The target is a bacterial catechol 2,3-dioxygenase.

Target sequence: MKKVTGIGGIFFKSKDPEAMRAWYQQHLGLDTNAYGASFEWRDAADPEKKGTTQWSPFAESTGYFAPSEKEFMINYRVENLEALVAELQQSGVTILDGIETYDYGKFVHILDAEGNKIELWEPVD

Starting minibinder sequence: GLTAAQKQKIMNKVEPALVRLYGGATRSRNEAKKGEDKAEVVAKLEKILKSAKITKKMANGVDDKFYAIAGDLITLVKKLIKEVKQ

The two are predicted to dock like this:
């Protein structure tokens, strides 16, 4: 059973997010909008199953990556967030908040072994 | 006023909401262009609109930049609903 099913988001700090989105659109052809870009894909084992990966530059002043001091944060898609969080708690992994539920899924934040902040997402695509 | 810690706690909810809601709006527009059921697309966009309004309210007085970004999302989604219904 997979815990993580894919990458749901690539978030990174930028001096000028608007200019950075424009640069990627102009030079690499990303289909950007006011938040970044969304990459749609199909599950290899079940091609009817769709997923997305979000790509977003953030201003250097963002608090979204705190308490990590790293200039990036990765969102991982998760099959069953409540079950994973229970296992992570038993293993002593630092869990930064409670599971929050929205129309687009459930979210929680943890720290990895080097203090990188990770966003875990059980999606509703 | 709110403390910096209180504002950060709110923004931990606002930022991921905006990322997902903008992505959802884009996907719904693409579904409409591909000939998906118009009523189903409008229903998805109306859920996104509701969530965008809540997110804007959360950002009010917390982070002016993200308040504006949420406002832009609301405008985008209202436009998309009109376009799908035409």
């Amino acid at each position: 059973m997979k815990k993580v099913t894919g990458i749901g988001g690539i978030f990174f700090k930028s001096k000028d997010p608007e200019a950075m989105r424009a640069w990627y659109q102009q030079h690499l052809g990303l289909d950007t909008n006011a938040y970044g870009a969304s990459f749609e894909w199909r599950d290899a084992a079940d091609p009817e199953k769709k997923g997305t990966t979000q790509w977003s530059p953030f201003a250097e002043s963002t608090g979204y990556f705190a308490p990590s001091e790293k200039e990036f944060m990765i969102n991982y898609r998760v099959e069953n967030l409540e079950a994973l969080v229970a296992e992570l708690q038993q293993s002593g992994v630092t869990i930064l908040d409670g599971i929050e539920t929205y129309d687009y899924g459930k979210f929680v934040h943890i720290l990895d072994a080097e203090g990188n902040k990770i966003e875990l997402w059980e999606p509703v695509d | 006023g709110l403390t910096a810690a209180q504002k950060q706690k709110i923004m931990n909810k606002v930022e991921p909401a905006l990322v997902r809601l903008y992505g959802g709006a884009t996907r719904s527009r693409n579904e409409a262009k591909k000939g998906e059921d118009k009523a189903e697309v409008v229903a998805k966009l109306e859920k996104i609109l509701k969530s965008a309004k809540i997110t804007k309210k959360m950002a009010n007085g917390v982070d002016d930049k993200f308040y504006a970004i949420a406002g832009d999302l609301i405008t985008l989604v209202k436009k998309l609903i009109k376009e799908v219904k035409q």

Structures and binding changes alike are computed predictions, not laboratory measurements.

## Trial 1: Ala17 and Gly23

Mutating the binder's alanine 17 to valine and glycine 23 to valine gives a weaker predicted binder than the starting design. Both sit in helix 1, where Ala17 grazes target Tyr104 and Gly23 grazes target Gln54. The variant has no reliable modelled pose, so crowding by the branched valines is only a guess. The starting design remains the template, the best design so far, on which each trial builds.

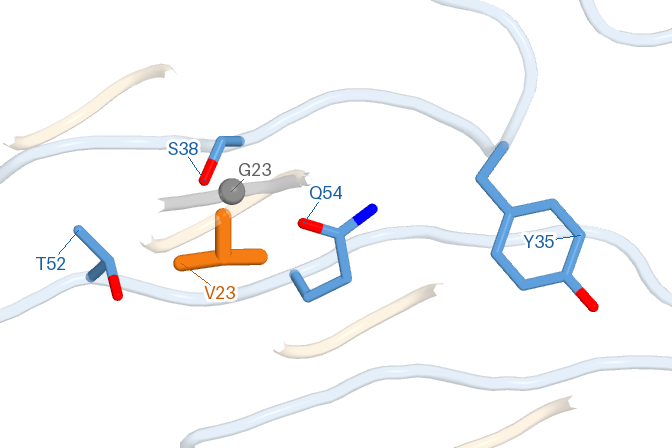
Glycine 23 to valine, with the old residue in gray, the new in orange, and target Tyr35, Ser38, Thr52 and Gln54 in blue. Only one of the repeated predictions is pictured each time, with dashes for its possible hydrogen bonds; the text counts only contacts that most of the models share.

## Trial 2: Ala17

The alanine 17 to serine variant is predicted to bind about as well as the template. The new hydroxyl turns a glancing contact with target Tyr104 into a hydrogen bond, and binder Ser51 gains one to target Asp103. These bonds may only repay the cost of pulling polar groups out of water. The mutation is not kept.

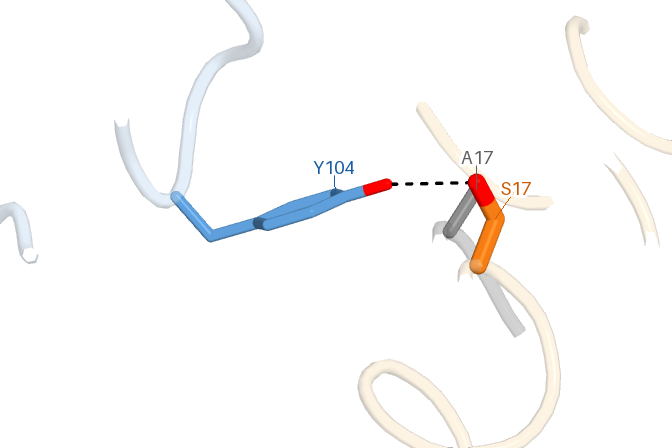
Alanine 17 to serine, beside target Tyr104.

## Trial 3: Lys13 and Tyr22

With lysine 13 to glutamate and tyrosine 22 to phenylalanine, the binder is expected to be far poorer than the template. Binder Lys13 lies at the edge of target Glu100 and Tyr102, while Tyr22 rests against target Ala34 and Tyr35. The variant cannot be placed with confidence. Repulsion from Glu100 or loss of the tyrosine hydroxyl could be responsible, and both mutations are dropped.

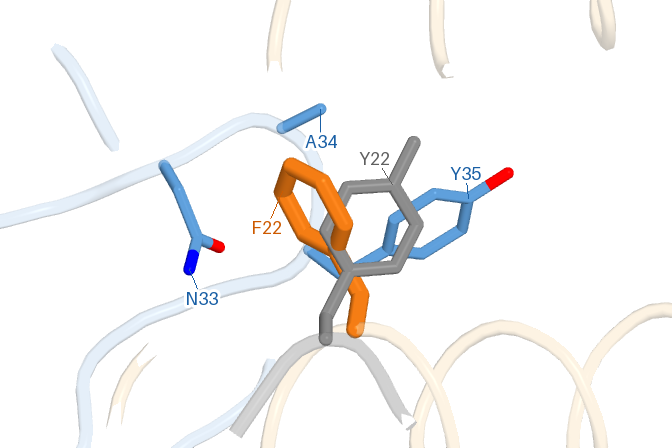
Tyrosine 22 to phenylalanine, near target Asn33, Ala34 and Tyr35.

## Trial 4: Arg20 and Thr26

For arginine 20 to tryptophan with threonine 26 to glutamine, the predicted effect on binding is strongly favorable. In helix 1, Arg20 lies against target Tyr104, Phe107 and Trp121 and forms a salt bridge with Glu119. Tryptophan gives up that bridge but keeps the aromatic neighbors and also reaches target Phe11, Gln54 and Asn75. A broad, mostly nonpolar ring plausibly suits this aromatic pocket better than a charged group.

Binder Gln26 preserves threonine's hydrogen bond to target Asn33 and adds bonds to the side chain and backbone of Asp31. Binder Asn12 also settles against target Tyr64. This trial alone cannot divide the credit, and both mutations enter the template.

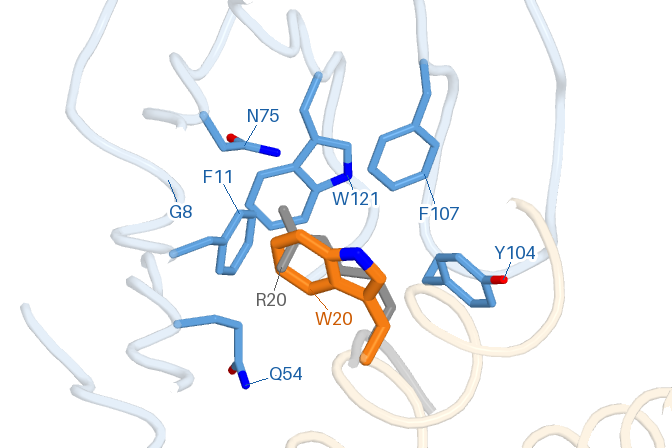
Arginine 20 to tryptophan, among target Phe11, Gln54, Asn75, Tyr104, Phe107 and Trp121.

## Trial 5: Glu31

Set against the new template, the glutamate 31 to tyrosine variant is predicted to be an equivalent binder. Glutamate only brushes target Lys50, whereas the ring lies against both Lys50 and Glu40, and binder Lys13 gains a salt bridge to target Glu100. Added contacts do not always improve a design, and Glu31 stays.

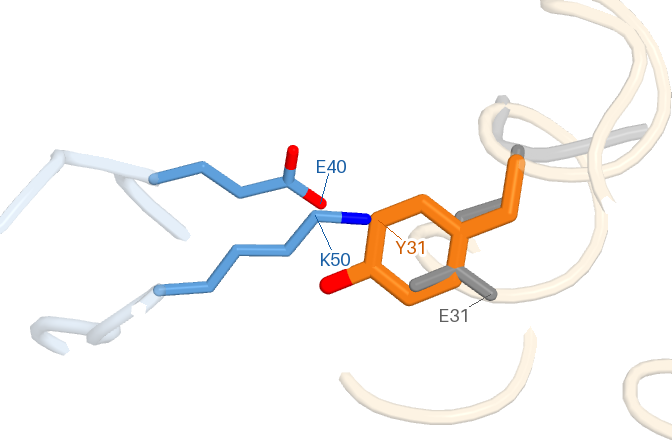
Glutamate 31 to tyrosine, beside target Glu40 and Lys50.

## Trial 6: Glu15 and Pro16

The variant carrying glutamate 15 to lysine and proline 16 to isoleucine is predicted to bind far worse than the template. Lysine keeps glutamate's hydrogen bond to target Thr62 but loses the packing against Phe58. Isoleucine retains proline's contact with target Tyr64 and adds Phe107, while binder Asn12 loses hold of Tyr64. Either the charge reversal or the bulkier residue at 16 may unsettle this stretch of helix 1. Neither is kept.

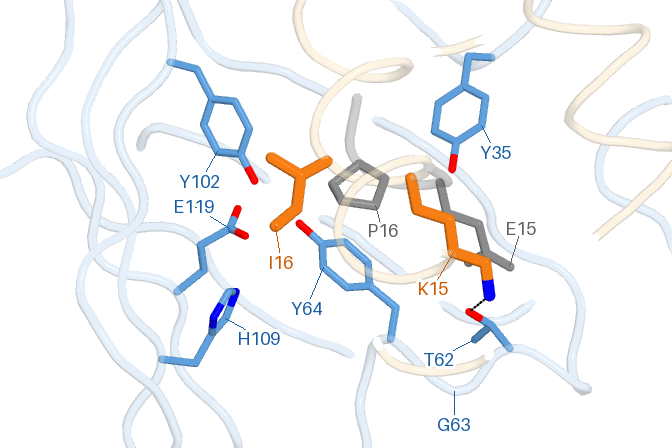
Glutamate 15 to lysine and proline 16 to isoleucine, near target Tyr35, Thr62, Gly63 and Tyr64.

## Trial 7: Pro16 and Trp20

Proline 16 to threonine and tryptophan 20 to aspartate are expected to make a far poorer binder. In the template, Pro16 meets target Tyr64 and Trp20 fills the aromatic pocket, but no dependable pose emerges for the variant. A short, charged aspartate seems ill suited to that pocket, though the threonine may share the blame. The template stands.

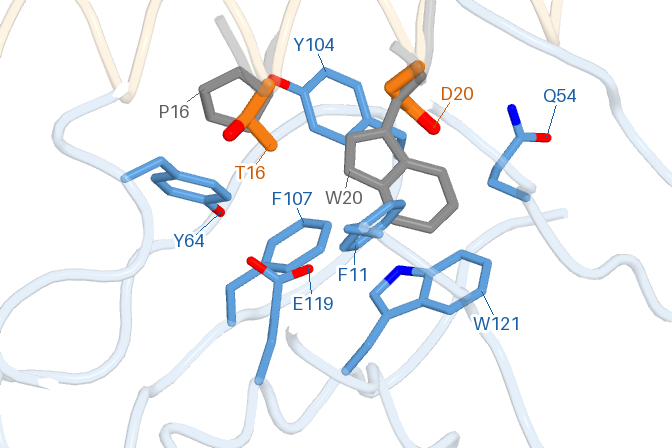
Tryptophan 20 to aspartate and proline 16 to threonine, laid onto the earlier design's pose near target Tyr64, Tyr104, Phe107 and Trp121.

## Trial 8: Trp20 and Asn60

For tryptophan 20 to phenylalanine with asparagine 60 to aspartate, the computed effect on binding is neutral. Phenylalanine no longer reaches target Phe11 or Asn75 but still meets Gln54, Tyr104, Phe107 and Trp121, suggesting that a smaller aromatic ring can do the essential work. Binder position 60, in a loop, makes no lasting target contact with either side chain. The template keeps Trp20 and Asn60.

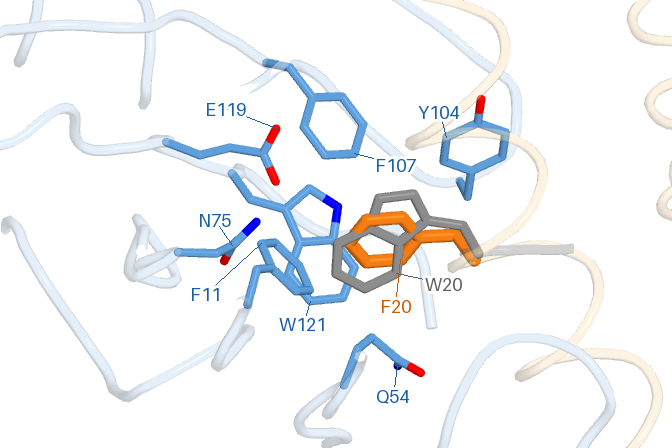
Tryptophan 20 to phenylalanine, among target Phe11, Gln54, Tyr104, Phe107 and Trp121.

## Trial 9: Gln26 and Arg27

Changing glutamine 26 to threonine and arginine 27 to valine yields a stronger predicted binder than the template. The restored threonine gives up glutamine's hydrogen bonds to target Asp31 and Asn33, and only skims Asn33 and Ser38. Valine trades arginine's contacts with target Ser38 and Thr52 for packing against Glu40, which also gains a hydrogen bond from binder Asn30.

Compact side chains may let this part of helix 1 seat more comfortably, although neither mutation is tested alone. Both join the template.

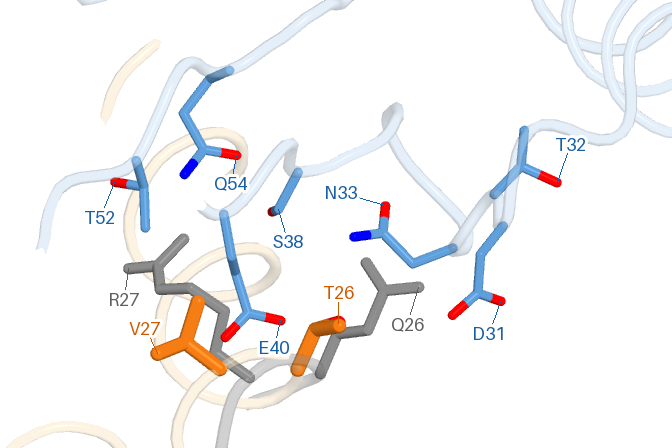
Glutamine 26 to threonine and arginine 27 to valine, near target Asp31, Asn33, Ser38, Glu40 and Thr52.

## Trial 10: Glu15 and Lys47

The variant with glutamate 15 to lysine and lysine 47 to glutamate is modelled as a far worse binder than the template. Lys15 loses glutamate's contacts with target Phe58 and Thr62 and merely grazes Tyr35. In helix 2, Glu47 puts a negative charge near target Asp103, where lysine made light contact. Binder Asn12 also loses its hydrogen bond to the backbone of target Tyr64. Either mutation could hurt, despite a new salt bridge from binder Lys34 to target Glu40, and both are discarded.

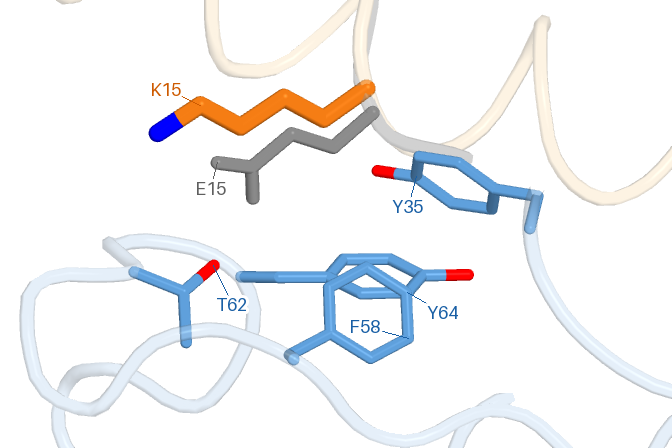
Glutamate 15 to lysine, near target Tyr35, Phe58, Thr62 and Tyr64.

## Trial 11: Lys47

Lysine 47 to arginine is expected to give a poorer binder than the template. Both side chains are positive, and both make only faint contact with target Asp103. The bond from binder Asn12 to the backbone of target Tyr64 disappears, but the local contacts do not explain the result. Lys47 stays.

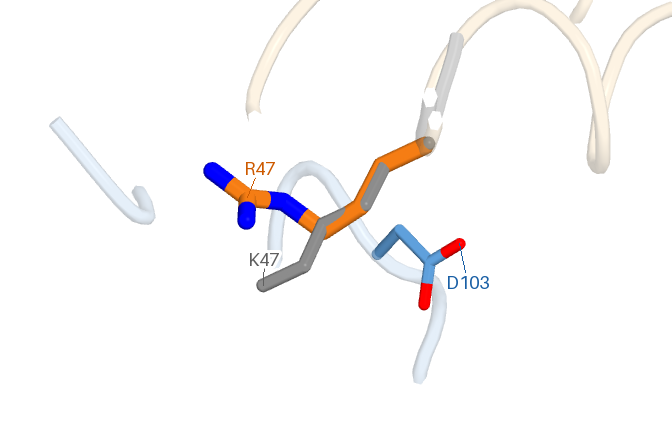
Lysine 47 to arginine, beside target Asp103.

## Trial 12: Pro16 and Ile69

For proline 16 to tyrosine with isoleucine 69 to leucine, the binding prediction is strongly unfavorable. Tyrosine keeps proline's contact with target Tyr64 and extends to Phe107 and Glu119. In helix 3, leucine leans on target Tyr35, which isoleucine hardly reaches. Meanwhile, binder Asn12 loses its bond to target Tyr64, and binder Lys44 comes close to the like-charged target Lys50. The large ring at 16 may push helix 1 out of its preferred fit, but its effect is not isolated. Neither mutation is kept.

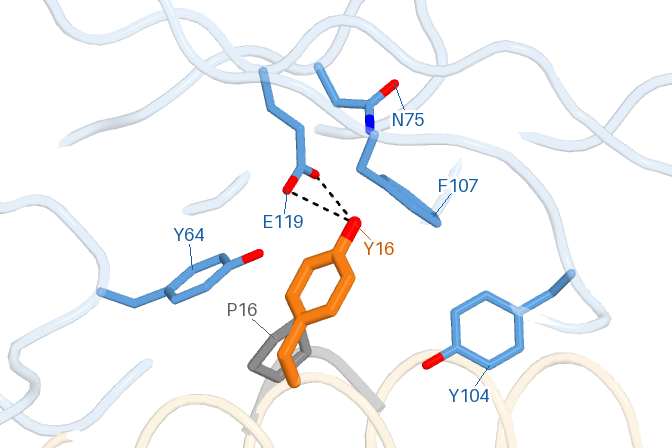
Proline 16 to tyrosine, near target Tyr64, Phe107 and Glu119.

## Trial 13: Trp20

Compared with the template, the tryptophan 20 to arginine variant is a far weaker predicted binder. Restoring the starting residue removes the ring nestled among target Phe11, Tyr104, Phe107 and Trp121, and leaves no trustworthy pose. This single mutation supports the idea that tryptophan drives much of the gain in trial 4. Trp20 stays.

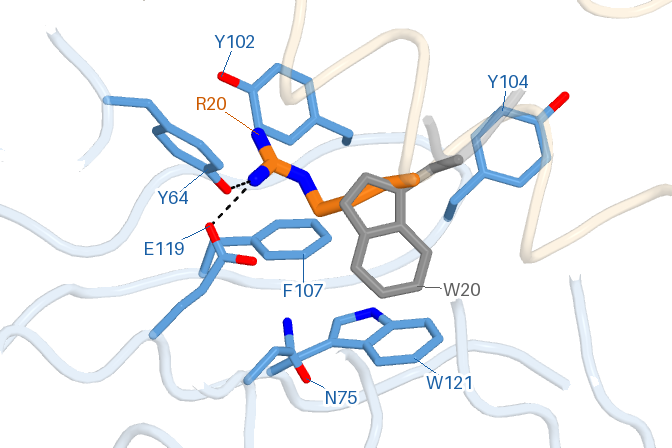
Tryptophan 20 to arginine, near target Tyr104, Phe107, Glu119 and Trp121.

## Trial 14: Gly23

The glycine 23 to threonine variant is predicted to bind worse than the template. Glycine sits lightly against target Asn33, Ser38 and Gln54, while threonine hydrogen bonds to Ser38 and Gln54 and presses on Thr52. Helix 1 may need to approach so closely here that a branched side chain costs more than its bonds return, which would also fit the valine in trial 1. Gly23 is retained.

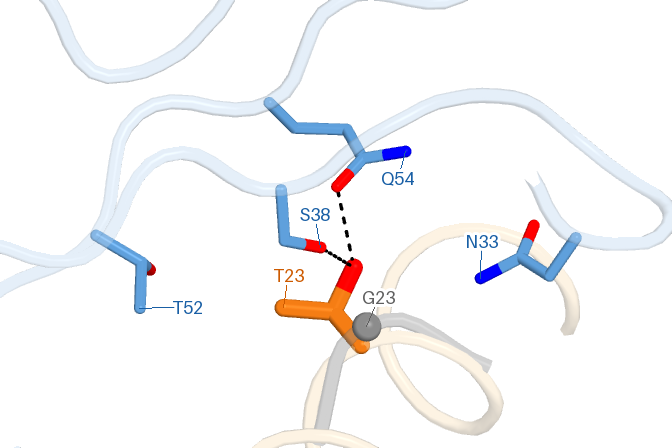
Glycine 23 to threonine, among target Asn33, Ser38, Thr52 and Gln54.

## Trial 15: Val19 and Trp20

With valine 19 to leucine and tryptophan 20 to valine, the binder is expected to be poorer than the template. Leucine keeps target Phe11 and Gln54 but exchanges Tyr35 and Phe58 for Trp121. Of tryptophan's target partners, Val20 holds only Tyr104 and Trp121. The pose shifts, bringing binder Pro16 onto target Phe107 and taking binder Leu21 off target Tyr104, perhaps in response to an underfilled pocket. The template is unchanged.

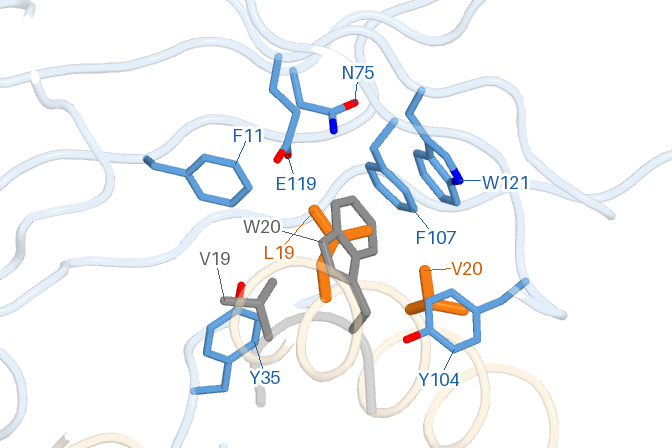
Tryptophan 20 to valine and valine 19 to leucine, near target Phe11, Tyr35, Tyr104, Phe107 and Trp121.

## Trial 16: Glu15

The computed effect of glutamate 15 to histidine on binding is strongly unfavorable. Histidine still lies against target Phe58 and adds Tyr35, but the hydrogen bond to Thr62 is gone. Since lysine keeps such a bond in trial 6 and that variant also fares badly, glutamate's particular shape or charge may matter beyond the bond itself. Glu15 stays.

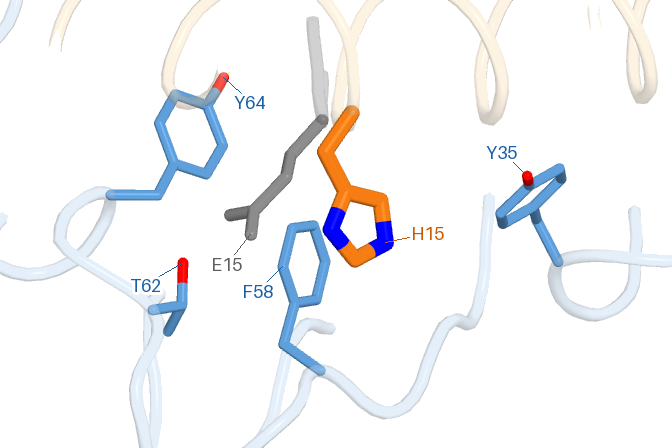
Glutamate 15 to histidine, near target Tyr35, Phe58, Thr62 and Tyr64.

## Trial 17: Phe66

Next to the template, the phenylalanine 66 to tryptophan variant is a weaker predicted binder. Either ring reaches from helix 3 to rest on target Tyr35, so the extra bulk finds no new partner. The contacts offer no clear reason for the decline, and Phe66 is kept.

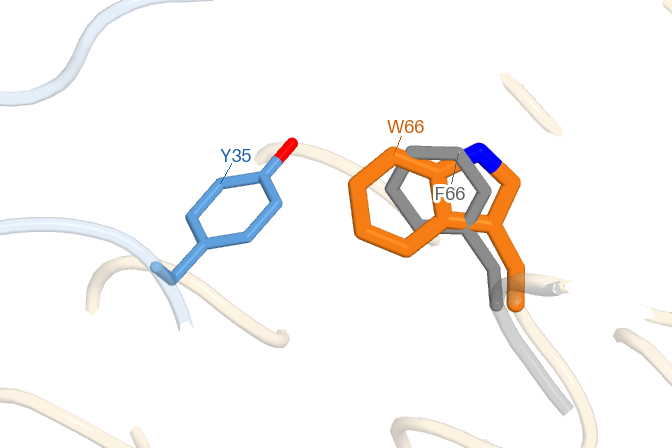
Phenylalanine 66 to tryptophan, beside target Tyr35.

## Trial 18: Ile69

The isoleucine 69 to aspartate variant is predicted to bind better than the template. Where isoleucine only brushes target Tyr35, aspartate packs against it and forms a hydrogen bond. A carboxylate is a good partner for a tyrosine hydroxyl, which may explain the gain.

Elsewhere, binder Tyr22 gains a backbone hydrogen bond with target Asn33, and binder Lys34 pairs with target Glu40. Binder Val19 trades target Phe11 for Ser56, while binder Asn12 loses its bond to target Tyr64, suggesting that this bond is dispensable. Asp69 enters the template.

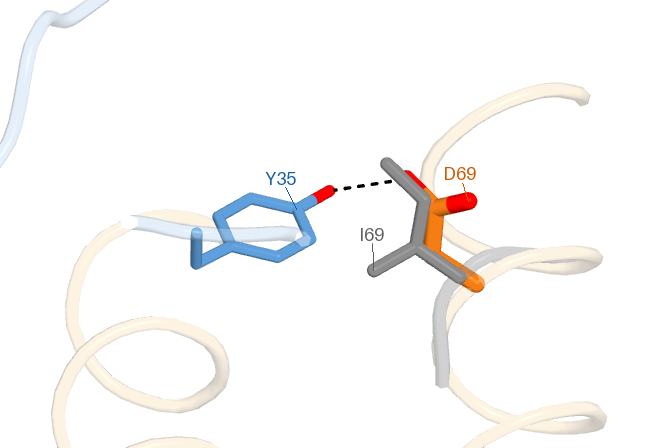
Isoleucine 69 to aspartate, beside target Tyr35.

## Trial 19: Val19 and Tyr22

Valine 19 to tyrosine and tyrosine 22 to serine are expected to make a far poorer binder than the template. Tyr19 keeps valine's contacts with target Tyr35, Ser56 and Phe58 but loses Gln54. Ser22 retains the backbone bond with target Asn33 while giving up the ring's packing against Asn33, Ala34 and Tyr35. Binder Phe66 also parts from Tyr35. Uncovering this target loop may outweigh the hydrogen bonds gained elsewhere, though added bulk at 19 could also contribute. Neither mutation is kept.

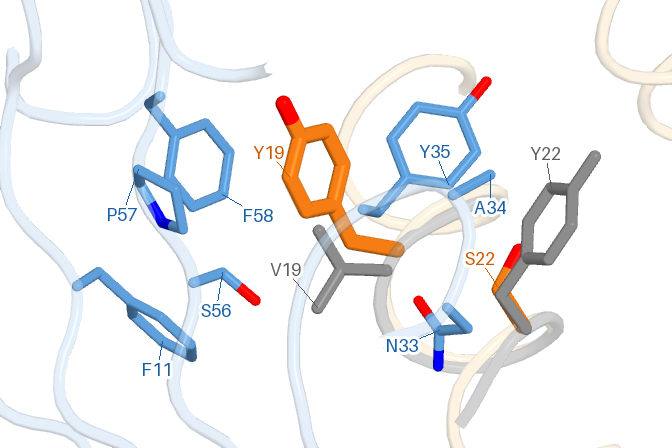
Valine 19 to tyrosine and tyrosine 22 to serine, near target Asn33, Ala34, Tyr35, Ser56 and Phe58.

## What the target asks of a binder

The best design comes from trial 18 and differs from the start by arginine 20 to tryptophan, arginine 27 to valine and isoleucine 69 to aspartate. It is predicted to bind far better than the start, with a confidently modelled interface.

Final sequence: GLTAAQKQKIMNKVEPALVWLYGGATVSRNEAKKGEDKAEVVAKLEKILKSAKITKKMANGVDDKFYADAGDLITLVKKLIKEVKQ

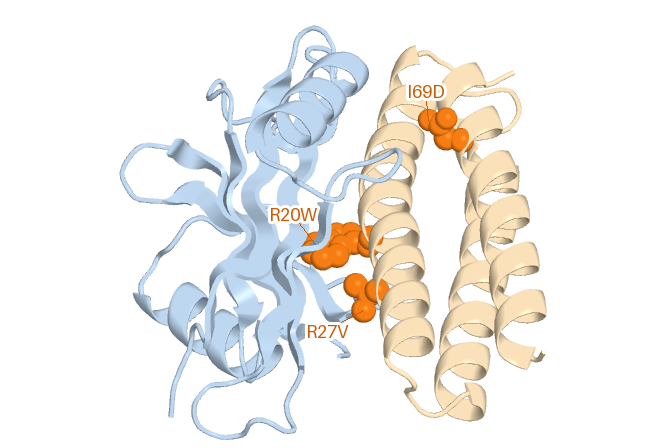
The final complex, with the target in pale blue, the binder in pale orange and the side chains that differ from the start as orange spheres.

The predictions favor an interface carried by binder helix 1, with an aromatic ring at position 20 set among target Tyr104, Phe107 and Trp121. Tryptophan serves, and phenylalanine appears comparable. They also favor glutamate at 15 against target Phe58 and Thr62, glycine at 23, and the compact pairing of Thr26 and Val27. From helix 3, they prefer phenylalanine at 66 and a hydrogen-bonding aspartate at 69, both on target Tyr35. Binder Pro16, Val19 and Tyr22 seem worth preserving, though they are only ever changed alongside other residues.

The predictions argue against a charged or small side chain at binder position 20, lysine or histidine at 15, a branched residue at 23, a larger ring at 66, and replacing Lys47. Extra contacts alone are a poor guide, since several variants gain them with no improvement in predicted binding.